Scientist: How does an antibody grip a surface where long, positively charged side chains sit beside small hydrophobic patches? That is the problem posed by bacterial 50S ribosomal protein L30.

The target sequence is: MELRRGRRRRVASKKLKLQLTRSLIGLSPKQEATVRALGLRHINQVVVHEDTATIRGMIAKVPHVLRVNHEA

The starting antibody Fv is: VH: EVQLLESGGGLVQPGGSLRLSCAASGFTFEDYEMNWVRQAPGKGLEWVSSIDNDGGNTYYADSLKGRFTISRDNSKNTLYLQMNSLRAEDTAVYYCARQHVLSFDIWGQGTLVTVSS VL: QSVLTQPPSASGTPGQRVTISCTGTSSDVGDLDFVSWYQQLPGTAPKLLIYGSEFRPSGVPNRFSGSKSGTSASLAISGLRSEDFADYYCGTELRKSDTWVFGGGTRLEIK

Folding the sequences together gives this model.
């Protein structure tokens, strides 16, 4: 019995909150396409995704233009 | 279960107007970009319009010439399409589609719009 | 003259493998990094089969697969079955305008 509260499973928090923090200028075409696939089109826009391997893989390709928070 | 349900289709005369609605349930509507896609009888799919998750940007097929307006009300989990100056070539089944990872992963059953005298 | 070109029809017999192509015909299409494929059974709404050119959503049988090369993407259906009789569409975003386009569709007949 151990992790109960505070355990990372904050409830199905399977959510990631992403914010685009920089312009897409300077990104390669593939990087820009990845940002668009995340649903981000303009600076400061915020989107929420399920925390899946697919989404994490896309985030990892463009971490320098995103702010990522885990949400419950 | 995740669902999209379109309504508001019907018979309308050329030059008329119609407003389509799409009720979303089973998912957090405000997290997703939404789209309208139409299909004329016996023809292929034609993308009509899209709107960002927060409504900040809207986009339209060039063929519409500014006659349609997409909107959403995230507090009501509803997507809208205002269609004005309707023409015979707008006759189609209109689908509501949820966008995820640059694909349309959930579709409604469609609502038929018929533009005829 | 569609921006994405598909053959208007394809056919095969049960158990065979069929491939349906989707080719970009304009520089606006780019490298087809995010092509999606849709199946439309007679009288029904489209259903997503493939996203990101090659990935299968949960619930889609693994006999459906996608691939891409250059400005062309392909949907392959192995172990063909009679229930695969449908229209198949590819779709992609036009990056410069933030608009979408579909191919003209391919009707797959099972003989």
């Amino acid at each position: 019995m151990e992790l109960r509260r505070g355990r990372r499973r904050r409830v199905a928090s399977k959510k990631l909150k992403l914010q685009l923090t920089r312009s897409l200028i300077g990104l390669s075409p593939k990087q820009e396409a990845t940002v668009r696939a995340l649903g981000l089109r303009h600076i400061n826009q915020v989107v929420v995704h399920e925390d899946t391997a697919t989404i994490r893989g896309m985030i990892a390709k463009v971490p320098h233009v995103l702010r990522v928070n885990h949400e419950a | 279960e995740v669902q999209l349900l379109e309504s508001g289709g019907g018979l309308v005369q050329p030059g008329g107007s119609l407003r389509l609605s799409c009720a979303a349930s089973g998912f957090t509507f405000e997290d997703y970009e939404m789209n309208w896609v139409r299909q004329a009888p016996g023809k292929g799919l034609e993308w009509v319009s899209s709107i960002d998750n927060d409504g900040g940007n809207t986009y339209y097929a060039d063929s519409l010439k500014g006659r349609f307006t997409i909107s959403r009300d995230n507090s009501k989990n509803t997507l809208y399409l205002q269609m004005n100056s309707l023409r015979a070539e707008d006759t189609a089944v209109y689908y509501c589609a949820r966008q995820h990872v640059l694909s349309f992963d959930i579709w409604g059953q469609g609502t038929l719009v018929t533009v005829s005298s | 003259q569609s921006v994405l070109t598909q053959p208007p029809s394809a056919s095969g017999t049960p158990g065979q493998r069929v491939t349906i192509s989707c080719t970009g015909t304009s520089s606006d299409v780019g490298d087809l990094d995010f092509v999606s494929w849709y199946q439309q059974l007679p009288g029904t709404a489209p259903k997503l089969l493939i996203y990101g050119s090659e990935f299968r959503p949960s619930g889609v049988p693994n006999r459906f697969s996608g691939s891409k090369s250059g400005t062309s993407a392909s949907l392959a259906i192995s172990g063909l079955r009679s229930e695969d009789f449908a229209d198949y569409y590819c779709g992609t975003e036009l990056r410069k305008s933030d608009t979408w386009v579909f191919g003209g569709g391919t009707r797959l007949e099972i003989k």

Colleague: Every structure and outcome here comes from computational prediction, with nothing measured. Numbering runs sequentially along each chain, and residues labelled heavy or light are the antibody's. At the start, heavy Glu33 and light Glu93 and Asp98 pair with target arginines, while heavy Leu102 and light Phe34 rest against a target helix.

Scientist: Take heavy asparagine 57 to tyrosine, heavy leucine 102 to arginine and light phenylalanine 34 to valine. Keep or toss?

Colleague: Toss; predicted binding worsens. Heavy Asn57 only grazes target Arg41 and His42, but heavy Leu102 lies against target Arg36 and Ala37, and light Phe34 covers target Ala33, Thr34 and Ala37. The variant has no reliable placement. Putting arginine beside arginine and shrinking a hydrophobic contact could both hurt, though the swaps can't be separated.

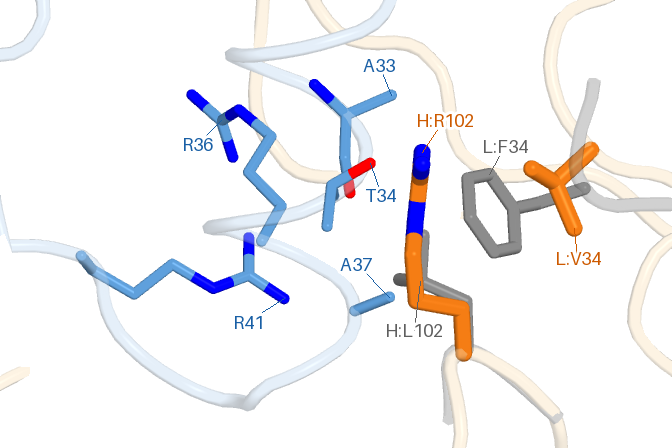
Heavy leucine 102 to arginine and light phenylalanine 34 to valine, overlaid on the earlier pose, with old side chains gray, new ones orange and target residues, including Ala33, Arg36 and Ala37, blue. The close-ups each come from a single predicted structure, whose polar contacts are dashed; the text follows the consensus of the predictions, so the two can differ.

Scientist: Does light phenylalanine 34 to serine compromise binding relative to the working design, still our starting one?

Colleague: Yes, severely, in the prediction. The ring's cover over target Ala33, Thr34 and Ala37 gives way to an uncertain complex. Alanines leave room for a large hydrophobic partner, which a small, polar serine presumably cannot replace.

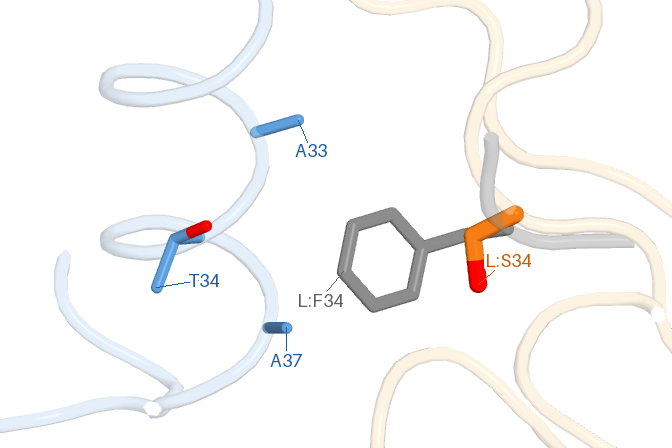
Light phenylalanine 34 to serine, overlaid on the earlier pose beside target Ala33, Thr34 and Ala37.

Scientist: As we decide what to keep, should heavy threonine 28 to aspartate bind worse than the working design?

Colleague: No, it should bind about the same. Threonine has no lasting contact, and aspartate only brushes target Lys15, probably too fleetingly for the opposite charges to matter. Threonine stays.

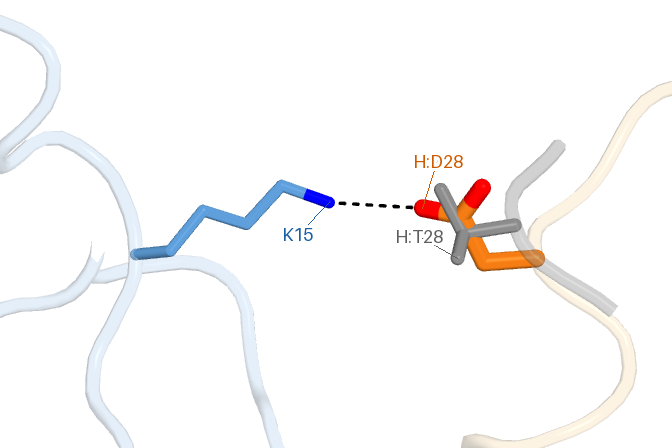
Heavy threonine 28 to aspartate, near target Lys15.

Scientist: Is the design with light glutamate 93 to tryptophan a tighter or looser binder?

Colleague: Tighter, as modelled, and it becomes the working design. Glutamate forms salt bridges with target Arg36 and Arg41, whereas tryptophan lies against target Ala33 and Arg36. A broad ring suits both an alanine methyl and an arginine's long side chain. Meanwhile heavy Glu33 gains a bridge to target Arg36, heavy Asp52 gains one to target Arg41, and heavy Tyr59 settles against that same arginine. The design seems to add packing while other acids take over the charge pairing.

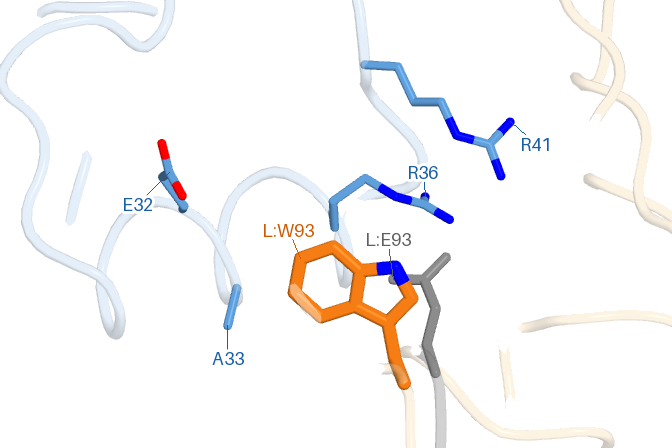
Light glutamate 93 to tryptophan, with target Ala33, Arg36 and Arg41.

Scientist: Is the antibody a worse binder after heavy glutamate 33 to serine, heavy tyrosine 59 to arginine and light aspartate 98 to serine?

Colleague: Yes, it is predicted to bind far worse. Both acids bridge target Arg36 and Arg41, and the tyrosine flanks target Arg41. With them replaced, no dependable arrangement emerges. Removing negative charge while adding positive charge probably makes this region inhospitable to the arginines.

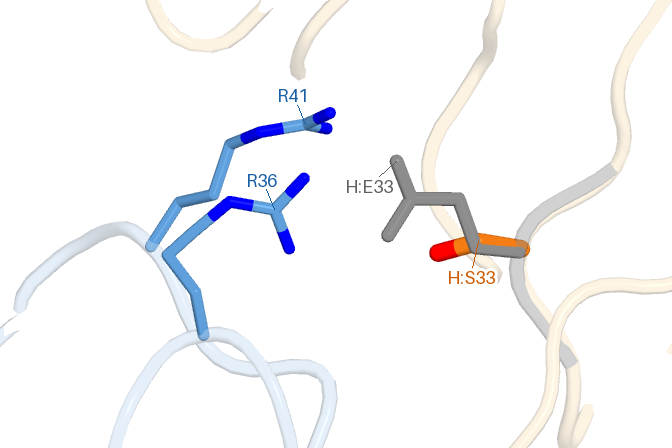
Heavy glutamate 33 to serine, overlaid on the earlier pose beside target Arg36 and Arg41.

Scientist: Heavy aspartate 52 to leucine, heavy asparagine 53 to aspartate and light aspartate 33 to phenylalanine: keep or toss?

Colleague: Toss; computed binding falls sharply. Heavy Leu52 still touches target Arg41 but cannot form the salt bridge. Heavy Asp53 loses asparagine's hydrogen bonds to target Gln45 and the Val46 backbone. Light Phe33 meets target Pro29, Lys30 and Ala33, but the bridges from light Asp33 and Asp31 to that lysine disappear. The added packing apparently cannot repay the combined polar losses.

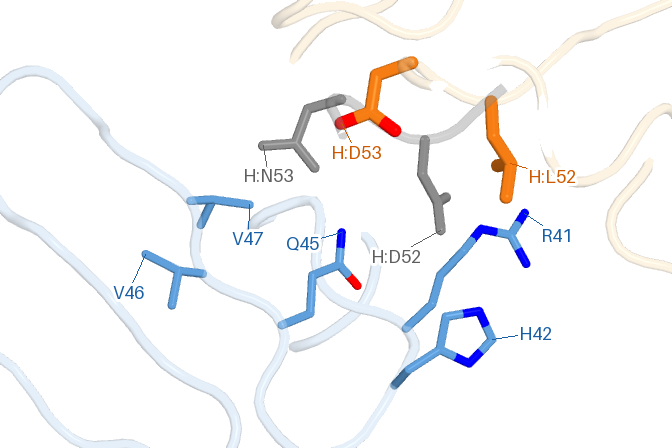
Heavy aspartate 52 to leucine and asparagine 53 to aspartate, near target Arg41, Gln45 and Val46.

Scientist: Does light aspartate 98 to arginine, by itself, compromise binding?

Colleague: Yes, the predicted loss is large. Aspartate bridges target Arg36 and Arg41, and with arginine there the complex no longer takes a trustworthy shape. The likely cause is attraction turned into repulsion.

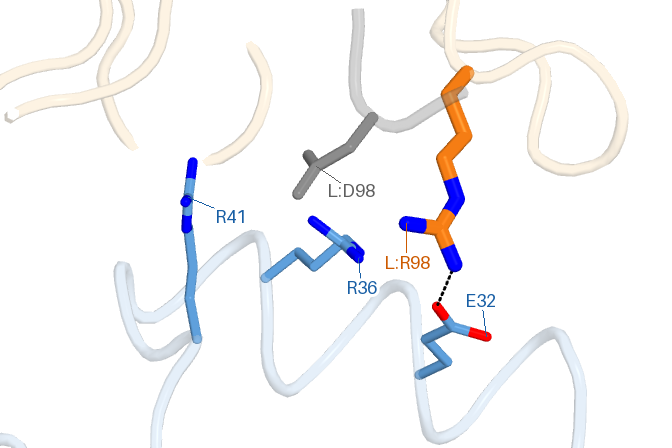
Light aspartate 98 to arginine, with target Glu32, Arg36 and Arg41.

Scientist: Should we expect light tryptophan 93 to aspartate to bind worse than the working design?

Colleague: Yes, we should expect worse. The ring's contact with target Ala33 and Arg36 shrinks to a glancing touch on the arginine. Light Arg95 also shifts toward target Ala33, leaving Pro29 and its bridge to Glu32. Both acids tried at light 93 trail tryptophan, suggesting that this spot values surface coverage above charge.

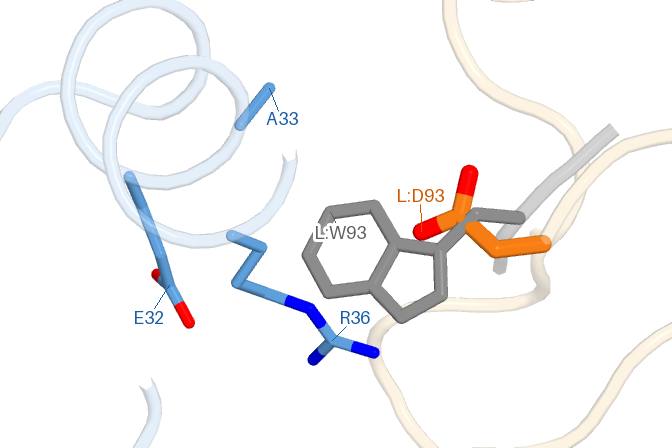
Light tryptophan 93 to aspartate, with target Glu32, Ala33 and Arg36.

Scientist: Tighter or looser with light aspartate 33 to leucine, light tyrosine 51 to aspartate and light aspartate 98 to lysine?

Colleague: Much looser, by prediction, with no credible docking. Light Asp33 pairs with target Lys30, light Tyr51 skims target Thr54, and light Asp98 holds target Arg36 and Arg41. Lysine echoes the earlier charge reversal at light 98, though the other swaps may contribute.

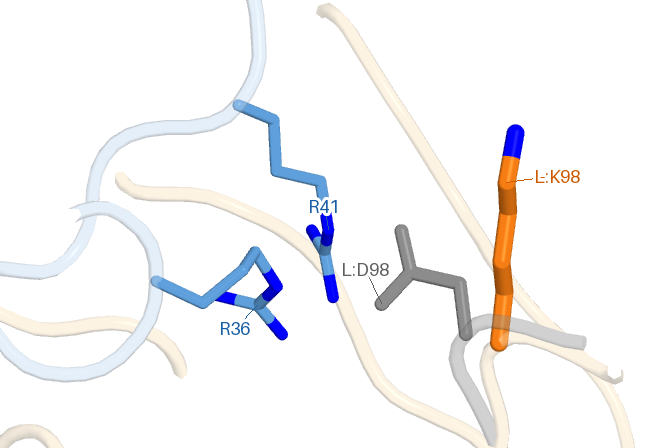
Light aspartate 98 to lysine, overlaid on the earlier pose beside target Arg36 and Arg41.

Scientist: Is it a worse binder after heavy tyrosine 59 to tryptophan?

Colleague: Yes, far worse in the model. Tyrosine lies against target Arg41, but tryptophan meets target His42, and the antibody sits differently on the target. Perhaps the larger ring cannot fit the original space beside the arginine.

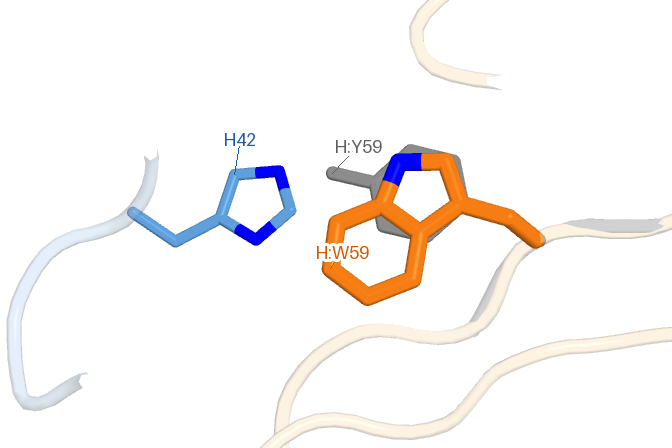
Heavy tyrosine 59 to tryptophan near target His42, with the old binder overlaid on the new pose.

Scientist: Heavy tyrosine 32 to histidine: keep or toss?

Colleague: Keep; predicted binding improves, making this the working design. Neither side chain touches the target consistently, so the contacts don't explain the gain.

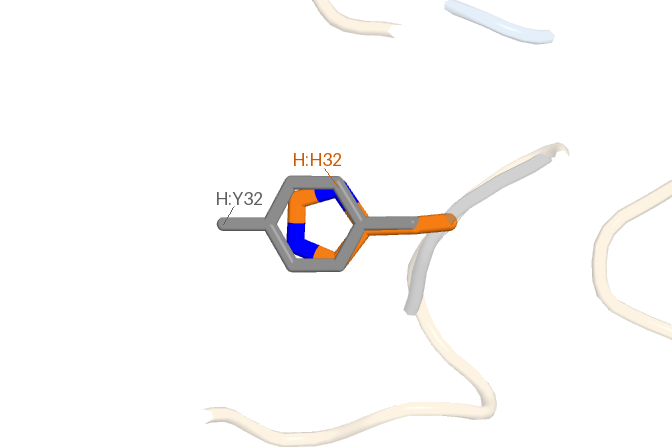
Heavy tyrosine 32 to histidine, with no target residue close enough to draw.

Scientist: Does heavy aspartate 52 to glutamate compromise binding?

Colleague: No, it roughly matches the working design in the prediction. The longer acid preserves the bridge to target Arg41 and, along with heavy Asn57, gains a hydrogen bond to target His42. However, heavy Asn53 loses its bond to target Gln45. These changes may cancel, and aspartate stays.

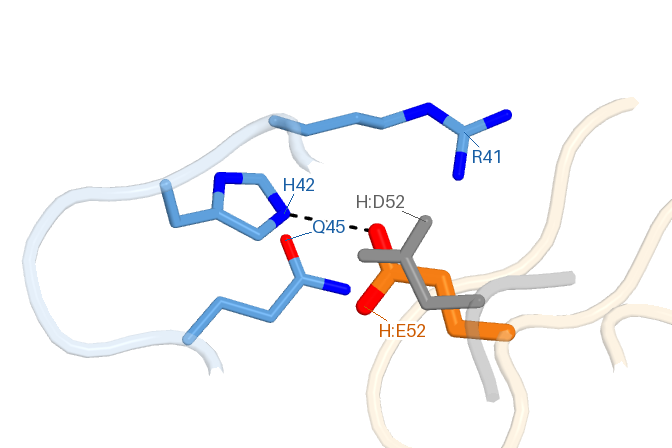
Heavy aspartate 52 to glutamate, with target Arg41, His42 and Gln45.

Scientist: Should a design with heavy aspartate 31 to tyrosine, heavy glycine 56 to arginine and light phenylalanine 55 to valine bind worse?

Colleague: No, it should bind better, and all three swaps enter the working design. Heavy Asp31 touches target Val48, while tyrosine spreads across target Lys17, Val46, Val47 and Val48, a strand surface whose valines suit a ring. Heavy Arg56 reaches target His42 and light Val55 reaches target Thr54, where their predecessors make no stable contact. Light Tyr51 also closes on that threonine, although light Arg95 lets go of target Pro29 and Glu32. The broader footprint plausibly helps, but no single swap can take the credit.

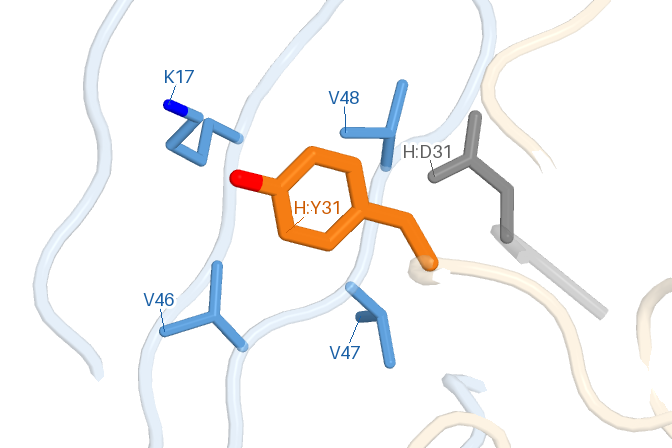
Heavy aspartate 31 to tyrosine, with target Lys17, Val46, Val47 and Val48.

Scientist: Tighter or looser with light valine 55 to phenylalanine, light arginine 95 to leucine and light aspartate 98 to asparagine?

Colleague: The model says much looser. Light Phe55 loses valine's contact with target Thr54, while light Leu95 finds target Pro29 and Glu32. Light Asn98 offers a hydrogen bond to target Arg41 in place of the bridges to Arg36 and Arg41, and heavy Tyr31 loses part of its strand contact. Asparagine has aspartate's shape without its charge, so I suspect the missing charge, though it isn't isolated here.

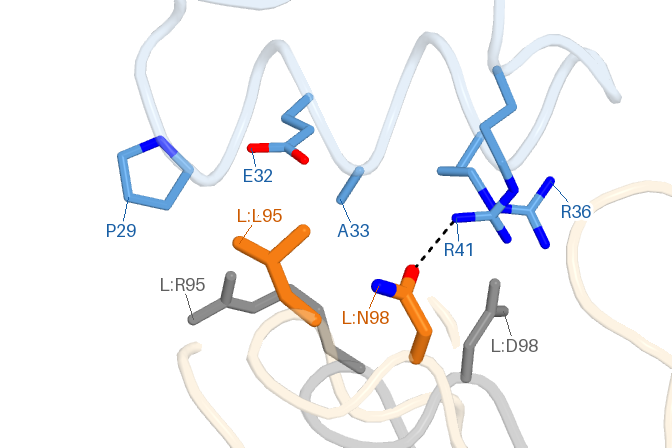
Light aspartate 98 to asparagine and arginine 95 to leucine, near target Pro29, Glu32, Arg36 and Arg41.

Scientist: Is it a worse binder after heavy tyrosine 31 to lysine, heavy leucine 102 to proline and light arginine 95 to lysine?

Colleague: Yes, predicted binding is far worse, and the placement is uncertain. Light Arg95 has no firm contact to lose, but heavy Tyr31 covers the target's strand valines and heavy Leu102 meets target Arg36 and Ala37. Lysine lacks the ring's flat face and proline may distort the loop, so either could contribute.

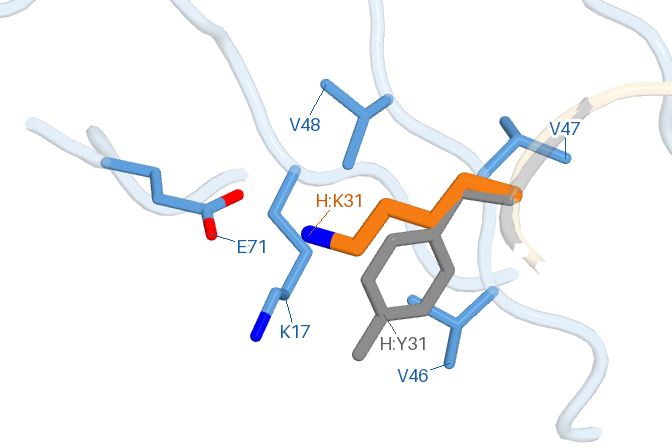
Heavy tyrosine 31 to lysine, overlaid on the earlier pose beside target Lys17, Val46, Val47 and Val48.

Scientist: Heavy leucine 102 to proline, light aspartate 33 to tyrosine and light aspartate 98 to glutamate: keep or toss?

Colleague: Toss; computed binding drops steeply. Light Glu98 preserves the bridges to target Arg36 and Arg41. Heavy Pro102, though, keeps target Ala37 but loses Arg36, as does heavy Glu33 its bridge to that arginine. Light Tyr33 abandons target Lys30, and light Asp31 lets go too. New contacts with target Gln45 and Val48 don't appear to compensate. That points toward the proline or tyrosine, without clearing the glutamate.

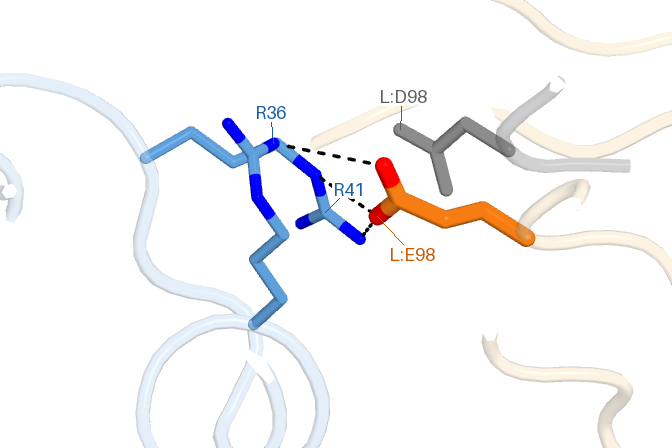
Light aspartate 98 to glutamate, with target Arg36 and Arg41.

Scientist: Does heavy histidine 100 to glutamine compromise binding?

Colleague: No, predicted binding is about level. Histidine just grazes target His49 and Ile55, while glutamine hydrogen-bonds to that His49. Heavy Asp52 loses a bond to target His42, possibly offsetting the gain. Histidine stays.

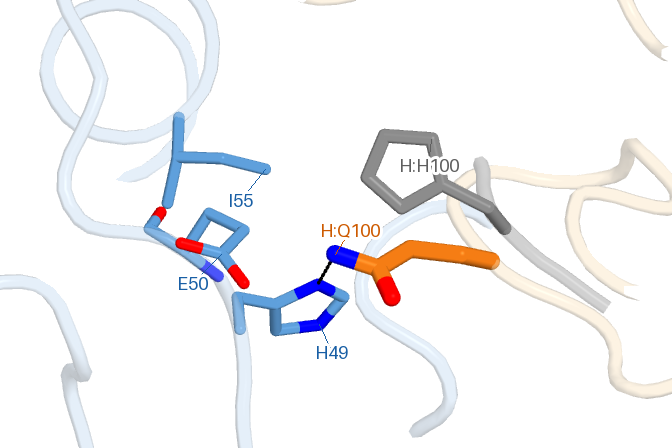
Heavy histidine 100 to glutamine, with target His49, Glu50 and Ile55.

Scientist: Should heavy tyrosine 31 to arginine bind worse than the working design?

Colleague: Yes, it should bind worse. Arginine keeps target Val48 and bridges to target Glu71, but gives up Lys17, Val46 and Val47. Other contacts shift too, with light Arg95 regaining target Glu32 and heavy Asp52 losing its bond to target His42. Exposed salt bridges seem a poor trade for a ring lying across the strand.

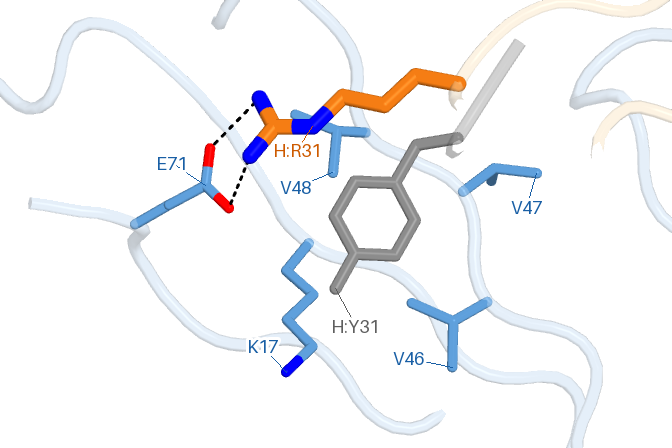
Heavy tyrosine 31 to arginine, with target Lys17, Val46, Val47, Val48 and Glu71.

Scientist: Which design comes out best overall?

Colleague: The one carrying heavy Tyr31, His32 and Arg56 with light Val55 and Trp93. It is predicted to bind far better than the start, with a confidently modelled interface.

Its sequence is: VH: EVQLLESGGGLVQPGGSLRLSCAASGFTFEYHEMNWVRQAPGKGLEWVSSIDNDGRNTYYADSLKGRFTISRDNSKNTLYLQMNSLRAEDTAVYYCARQHVLSFDIWGQGTLVTVSS VL: QSVLTQPPSASGTPGQRVTISCTGTSSDVGDLDFVSWYQQLPGTAPKLLIYGSEVRPSGVPNRFSGSKSGTSASLAISGLRSEDFADYYCGTWLRKSDTWVFGGGTRLEIK

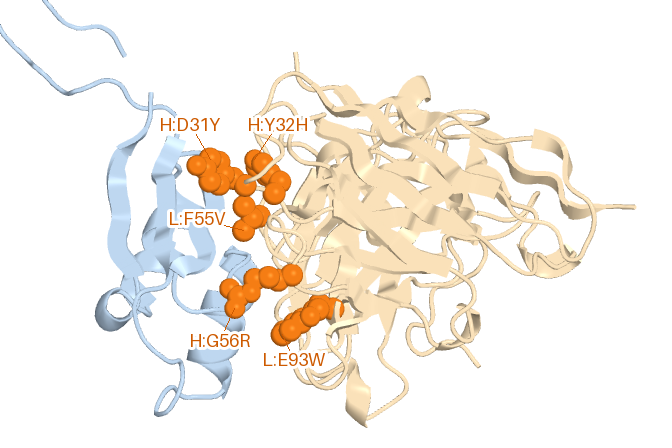
The whole final complex, with the target pale blue, the binder pale orange and side chains that differ from the start as orange spheres.

Scientist: So what does this target want from a binder?

Colleague: The predictions favor acids facing its positive charges: heavy Glu33 and light Asp98 for target Arg36 and Arg41, an aspartate or glutamate at heavy 52 for target Arg41, and light Asp31 and Asp33 for target Lys30. Around those, they favor large hydrophobic side chains, with light Phe34, light Trp93 and heavy Leu102 over the target helix bearing Ala33 and Ala37, and heavy Tyr31 across the strand valines. Heavy Asn53 supplies hydrogen bonds along that strand, though its own contribution is never isolated.

They argue against positive charge at light 98, serine at light 34, acids at light 93, arginine at heavy 31 and tryptophan at heavy 59. Designs with proline at heavy 102 or without light Asp33 also fare poorly, though always alongside other swaps. An extra polar contact at the rim earns little in these predictions, which favor keeping the central charges paired and covering the nonpolar surface beside them.